# Substitutions in a nanobody against a Limosilactobacillus SAP domain-containing protein

The target was a SAP domain-containing protein from Limosilactobacillus.

Target sequence: MKIPHTLSEFEQTYYYKTELVKLCRQLELPTSGTKAELNSYIRKYLNGTSATRIKPLRRKKRHHSLAYEEINLDTKLLDSGFSFNLEARKWFADYFGVKKFSFNKKMAIIKRKAETDHDTEMTVGDLILEMQNWDQSKLIYL

Starting nanobody, numbered sequentially along the chain: QVQLVESGGGLVQVGGSLRLSCVVSGSTFSGYSVGWYRQAPGKRREMVADIGPGGGTAYAGSVKGRFTISRDNAKKTSYLQMNNVKPEDTGVYYCRLLAYGDYWGQGTQVTVSS

This is the structural model for those sequences.
């Protein structure tokens, strides 16, 4: 798998969690954890921290992930229990009025950017707005 | 150009009902979500309810079972039916449209009295 050489190069590319695991493995970084944790290991490495000094973050026990009924336009994308899972797919299916919803590449890129930037204020509403304006404002994500 | 005009606010007694309306002009409506928010003096604006273009709804926990959001795409209007109102429901209610931009109305005052 192609390894980014700079933080800027890393932040310009969307990576699925499986791809982040592969990158961490190639760089001899911790390979277990949330997508946000894996991103943090790679960012530390690209900022000059030795791989041997980057240790697994202590796992925080999550007692709660968001149920379909807890999702709304103000739901934060990060640190809220929100993720691209079955509950979120059900919510977006009802939101768009379709029987089955699948997260697409645009949505994944937007959420990844929020993770990379540590944008803890970005909401589901903001995600929808960015999707609606994709062609006009998001060239730098690609 | 895009305008959201809320109406139907006013004085209502505890346990009563009130229906708010939000009329949208200068934009298409049916493809976009509508949100209702409220703000009490000295407090942050908070989400009350939202409704997607497909009709899916979400509610704040404090209003579930008491408030109902709806939309009439032909009239470019969203409604917020407020039942069994409580003193904590007092505030300015704002309509929000998530179109190409994030548009807000001027708000309508709801005051719940005992």
């Amino acid at each position: 798998m192609k390894i980014p050489h700079t933080l800027s190069e890393f932040e310009q590319t969307y990576y699925y969690k499986t791809e982040l695991v592969k990158l961490c493995r190639q760089l001899e970084l911790p390979t277990s954890g949330t997508k946000a944790e894996l991103n943090s290991y790679i960012r530390k490495y690209l900022n000059g921290t030795s791989a041997t000094r980057i240790k697994p973050l202590r796992r925080k026990k999550r007692h709660h992930s968001l149920a379909y009924e807890e999702i709304n336009l103000d739901t934060k994308l990060l640190d809220s229990g929100f993720s691209f899972n079955l509950e979120a797919r059900k919510w977006f299916a009802d939101y768009f009025g379709v029987k089955k919803f699948s997260f697409n590449k645009k949505m994944a890129i937007i959420k990844r950017k929020a993770e990379t930037d540590h944008d803890t204020e970005m909401t589901v509403g903001d995600l929808i707005l960015e999707m609606q304006n994709w062609d006009q404002s998001k060239l730098i994500y690609l | 150009q895009v305008q959201l005009v809320e109406s139907g606010g006013g004085l209502v007694q505890v346990g009563g009902s009130l229906r708010l309306s939000c009329v949208v002009s200068g934009s298409t409506f049916s493809g976009y979500s509508v949100g209702w928010y409220r703000q009490a003096p000295g407090k942050r604006r908070e989400m009350v309810a939202d409704i997607g273009p497909g009709g899916g709804t979400a509610y704040a926990g404090s209003v579930k079972g008491r408030f109902t959001i709806s939309r009439d795409n032909a009239k470019k209007t969203s409604y917020l039916q407020m039942n069994n109102v409580k003193p904590e429901d007092t505030g300015v209610y704002y309509c929000r449209l998530l179109a190409y931009g994030d548009y807000w109305g001027q708000g309508t005052q709801v005051t719940v009295s005992s």

All structures and binding effects described here came from computation, not from measurement.

## T28->D

The T28->D mutant performed about as well in silico as the starting nanobody, which remained the baseline. Position 28 lay in CDR1, and neither threonine nor aspartate made a lasting contact with the target. The added negative charge apparently had nothing to attract or repel.

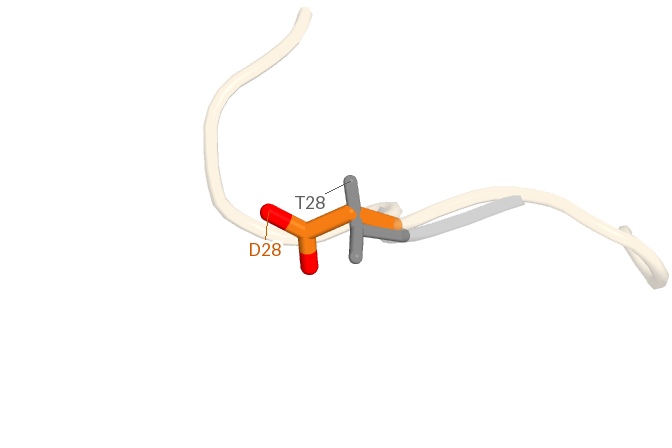
T28->D with the old binder laid onto the new pose, in the close-up colours of gray for the old side chain, orange for the new and blue for target residues, though none is near enough to be drawn here. In every panel, a dashed line is a polar contact in that particular model; the discussion ignores those that don't recur across predictions.

## L98->K

Replacing L98 of CDR3 with lysine was predicted to weaken binding, and the substitution was dropped. The leucine had rested against target L73, G125 and L129, while its backbone formed a hydrogen bond to target Q132. The mutant could not be placed reliably on the target. A charged amine is costly to remove from water, and this nonpolar patch probably offered little in return.

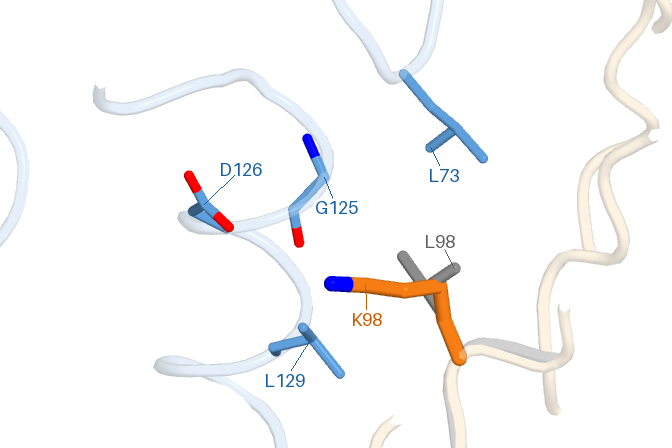
L98->K laid onto the earlier design's pose, with target L73, G125, D126 and L129.

## L98->V

L98->V also underperformed the baseline in silico and was set aside. It gave no dependable pose, although the side chain remained hydrophobic. Valine is shorter than leucine and branches nearer the backbone, so it may have failed to span the patch between target L73 and L129. Taken together, the lysine and valine mutants suggested that shape mattered here as well as nonpolar character.

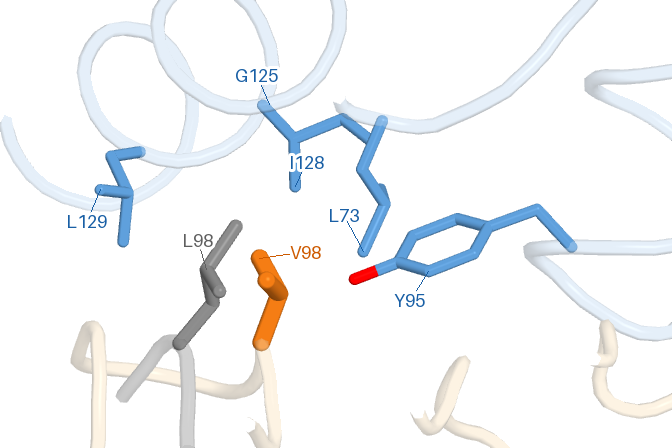
L98->V with target L73, Y95, G125, I128 and L129.

## G55->Y + R96->F

The pair G55->Y + R96->F was expected to hurt binding, and neither substitution was kept. In the baseline, G55 of CDR2 had only grazed target D94 and Y95, whereas R96 of CDR3 had formed a salt bridge with target D74. The mutant's placement was uncertain. Phenylalanine cannot pair with a carboxylate as arginine does, and tyrosine might have disturbed the glycine-rich CDR2 turn, but the two effects could not be separated.

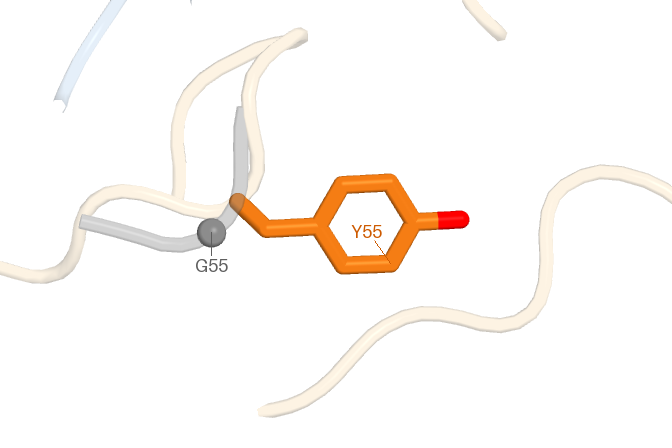
G55->Y, with no target residue near enough to be drawn.

## G52->V

With G52->V in CDR2, the nanobody was predicted to bind more weakly, so the baseline stood. The glycine had made only slight contact with target Y95, and no trustworthy complex emerged for valine. A branched side chain may have crowded the approach to that tyrosine or bent the loop that followed, where binder G54 and G56 were hydrogen-bonded to the target backbone.

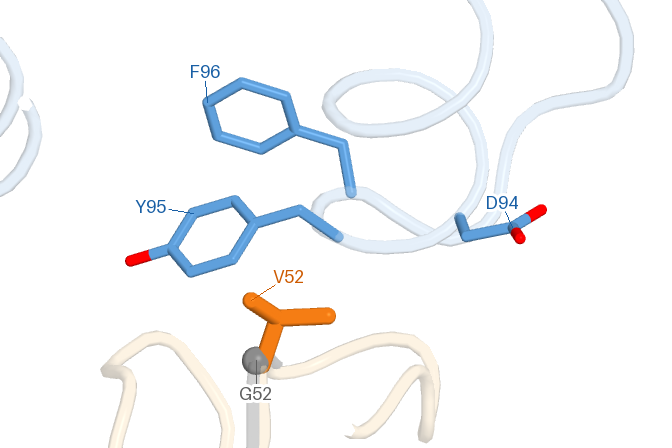
G52->V laid onto the earlier design's pose, with target D94, Y95 and F96.

## S33->A

The S33->A mutant outperformed the baseline in silico and replaced it. S33, in CDR1, had both packed against target Y95 and formed a hydrogen bond with it. Alanine kept the packing and gave up the bond. An interfacial hydroxyl has to recover the cost of leaving water, and this one may not have done so, making a plain methyl group the better neighbour for the aromatic ring.

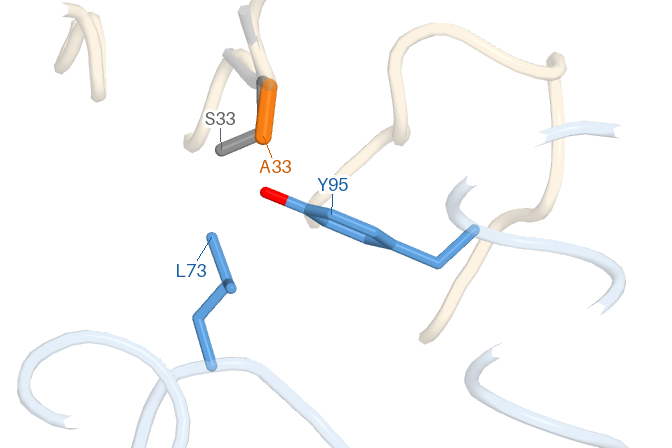
S33->A with target L73 and Y95.

## T28->D + A58->S

Added to the A33 baseline, T28->D + A58->S was expected to help binding, and both substitutions were carried forward. Position 28 again stayed clear of the target. In CDR2, A58 had simply leaned on target N72. Serine preserved that contact and added hydrogen bonds to target W91 and to the backbone of target I71.

Because T28->D alone had been neutral in the starting nanobody, S58 was the likelier source of the gain, although it was never introduced by itself. A hydroxyl can both donate and accept hydrogen bonds, which would suit a site offering a backbone group and an indole NH.

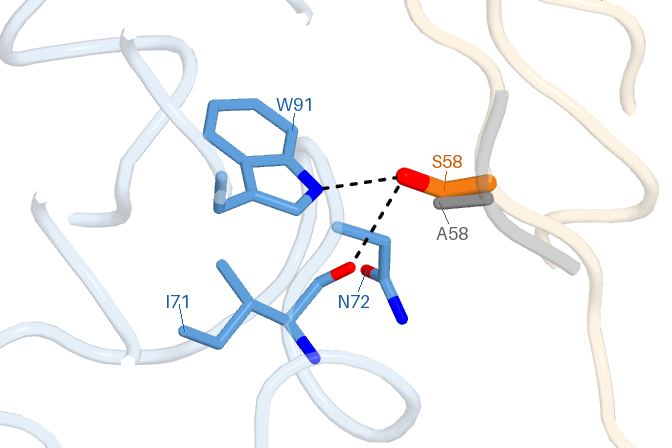
A58->S with target I71, N72 and W91.

## P53->A

P53->A underperformed the new baseline in silico and was not retained. The CDR2 proline had packed against target Y95, and alanine exchanged that contact for a backbone-to-backbone hydrogen bond with the same residue. Elsewhere, binder L98 gained packing against target L129, but binder G56 lost its backbone bond to target D94. The proline ring probably supplied both a nonpolar surface and a restraint on the turn, and the new contacts did not appear to compensate.

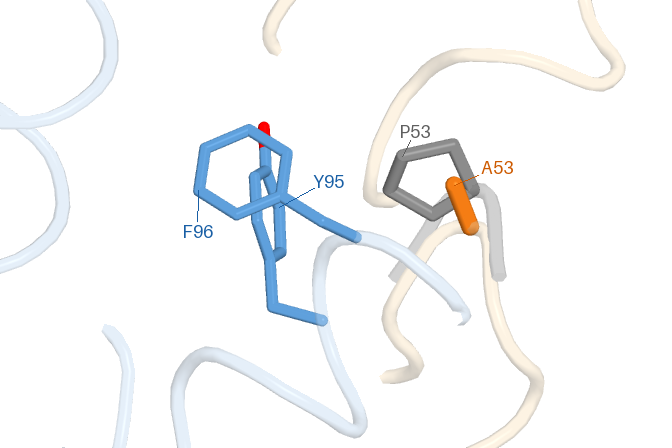
P53->A with target Y95 and F96.

## G52->N

Predicted binding was much weaker with G52->N, which was rejected. The light contact between binder G52 and target Y95 gave way to a complex that could not be modelled with confidence. Since polar asparagine and nonpolar valine had both done poorly, the position probably required glycine's small size or backbone freedom. Its scant contact with the target had been a poor guide to its tolerance.

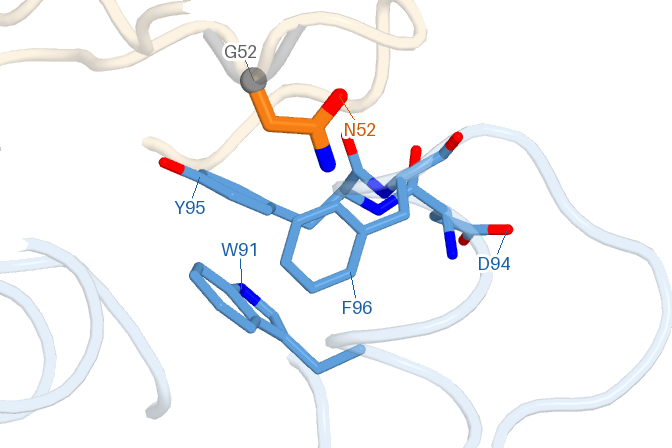
G52->N laid onto the earlier design's pose, with target W91, D94, Y95 and F96.

## A99->N + G101->M

The CDR3 double mutant A99->N + G101->M was predicted to bind more weakly and left the baseline unchanged. N99 kept the backbone hydrogen bond that alanine had made to target Q132. G101 had brushed target L129, while methionine found no stable partner. Binder L98 and Y100 gained packing against target L129 and N133, respectively, so the contacts did not readily explain the decline. Neither substitution could be blamed individually.

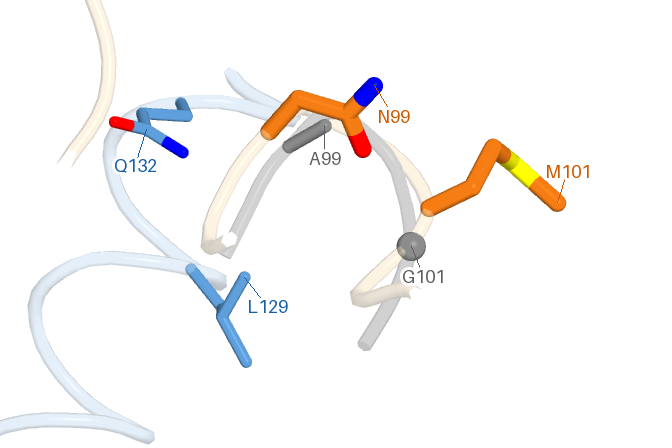
A99->N + G101->M with target L129 and Q132.

## D102->T

D102->T was expected to help binding and became part of the baseline. Both aspartate and threonine at this CDR3 position lay at the margin of the interface, only skimming target L129, so no new contact accounted for the gain. Removing a negative charge beside a hydrophobic residue may have been favourable, or threonine may have supported the loop differently.

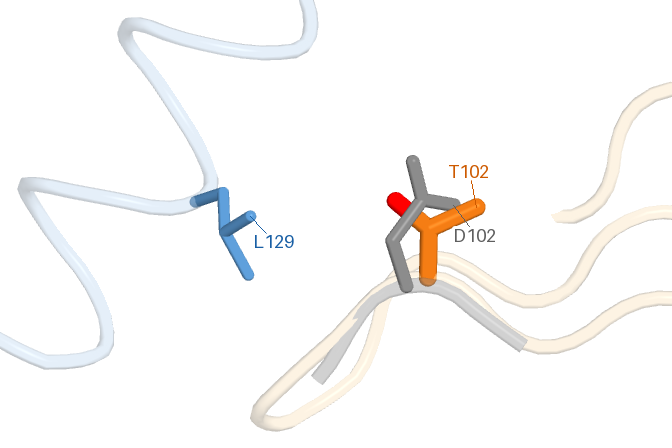
D102->T with target L129.

## G54->V

The G54->V mutant underperformed the T102 baseline in silico by a wide margin and was discarded. G54, in the CDR2 turn, had formed a backbone-to-backbone hydrogen bond with target Y95. Valine packed against target F96 and G97 instead, and the bond from binder G56 to target D94 disappeared as well. The side chain seemed to have displaced the turn from the target helix, trading well-aligned backbone bonds for less useful packing.

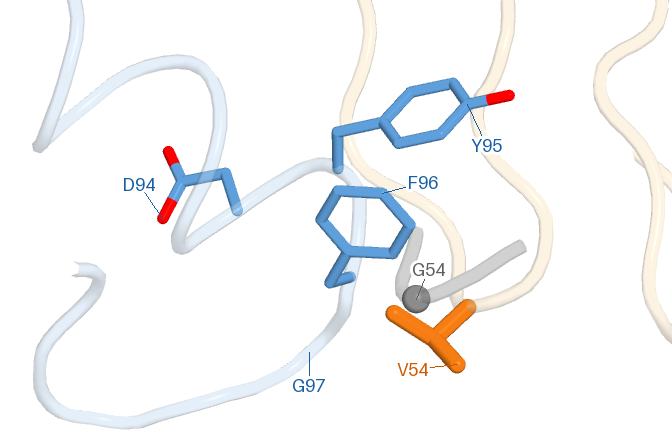
G54->V with target D94, Y95, F96 and G97.

## S58->L

S58->L was expected to hurt binding severely, so serine stayed. That serine had sat against target N72 and formed hydrogen bonds with target W91 and the I71 backbone, whereas the leucine mutant had no credible pose. Leucine lacks a hydrogen-bonding side chain, but so did the original alanine, which had been accommodated. Excess bulk was therefore a likely part of the problem.

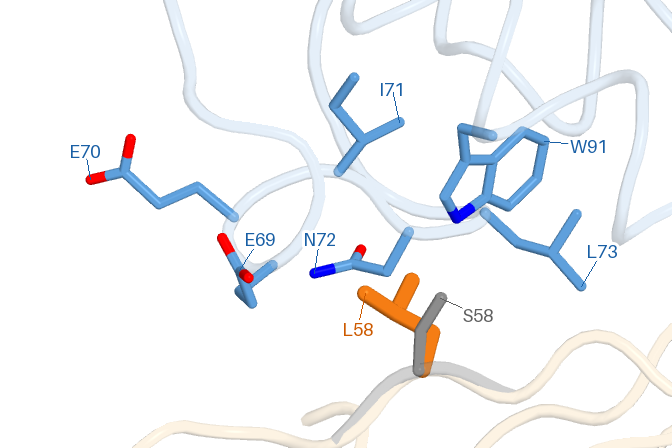
S58->L laid onto the earlier design's pose, with target E69, E70, I71, N72, L73 and W91.

## G54->D

The nanobody carrying G54->D was predicted to bind far more weakly and was not pursued. Where glycine had bonded to the backbone of target Y95, aspartate yielded no well-defined binding mode. Repulsion from target D94 might have contributed, but uncharged valine had also caused a large decline. The simpler inference was that the turn needed a flexible residue without a side chain at this point.

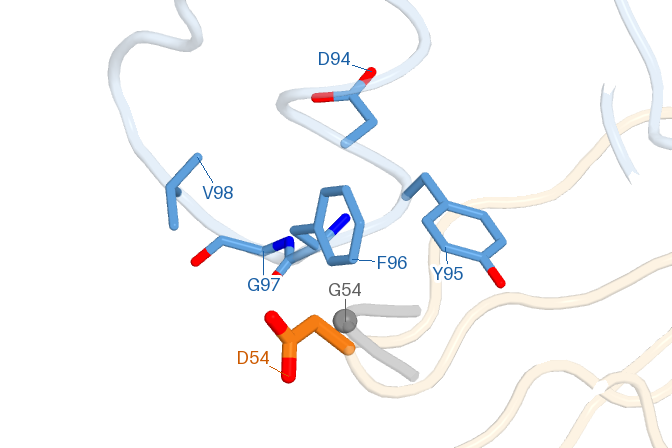
G54->D laid onto the earlier design's pose, with target D94, Y95, F96, G97 and V98.

## S58->H

S58->H fell far short of the baseline in silico and was not adopted. Histidine kept a hydrogen bond to target W91 and packed against target Y68 and W91, but lost serine's bond to the target I71 backbone and its contact with target N72. Polarity alone was evidently insufficient. As with leucine, the larger side chain probably could not fit close to the target's I71–N72 loop.

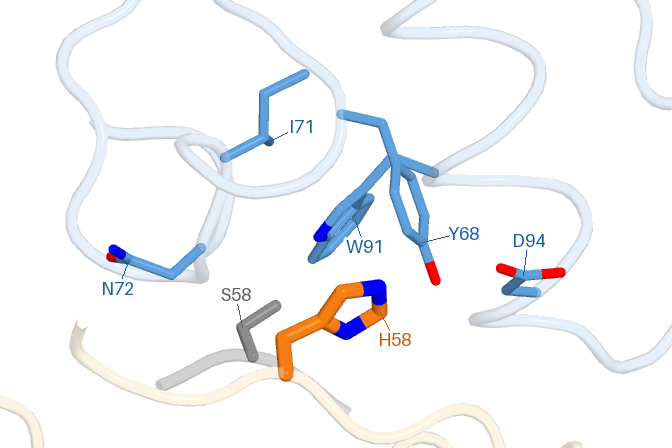
S58->H with target Y68, I71, N72, W91 and D94.

## The final design

The best design combined T28->D + S33->A + A58->S + D102->T. It far outperformed the starting nanobody in silico, although its interface was predicted with only moderate confidence.

Final sequence: QVQLVESGGGLVQVGGSLRLSCVVSGSDFSGYAVGWYRQAPGKRREMVADIGPGGGTSYAGSVKGRFTISRDNAKKTSYLQMNNVKPEDTGVYYCRLLAYGTYWGQGTQVTVSS

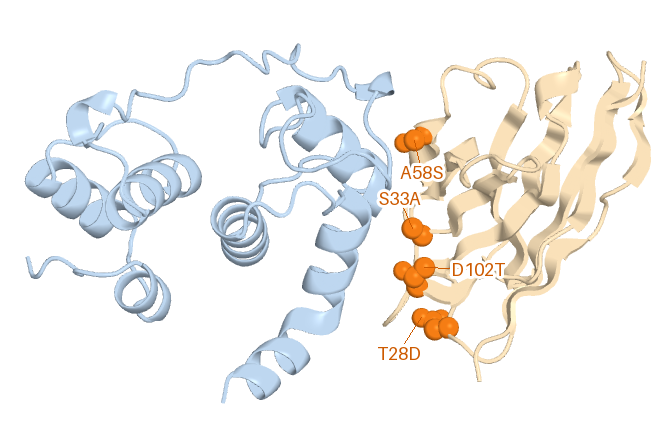
The whole final complex, with the target in pale blue, the binder in pale orange and the side chains that differ from the start as orange spheres.

## What the predictions favoured

Around target D94 and Y95, the predictions favoured a compact CDR2 turn. Binder G54 and G56 supplied backbone hydrogen bonds, P53 and the CDR1 residue A33 packed against the tyrosine, and position 52 did best as glycine.

Along the target's I71–D74 loop, they favoured closely fitted polar groups. The small hydroxyl of binder S58 bridged target I71 and W91, binder D50 bonded to the backbone of target L73, and binder Y37 and R96 engaged target D74, with M47 resting on target N72. These last four binder residues persisted in the models, but none was substituted alone.

On the helix bearing target G125 and I128, leucine was the preferred residue at binder position 98. The backbone of binder residues 98 to 100 bonded to target Q132 and N133, and binder Y32 packed against Q132. At the edge, neutral threonine was favoured over aspartate at binder position 102, while position 28 appeared indifferent to the same exchange.

The substitutions to avoid, according to the predictions, were added side chains at binder positions 52 and 54, loss of the proline at 53, bulky residues at 58, and charged or shortened replacements for L98.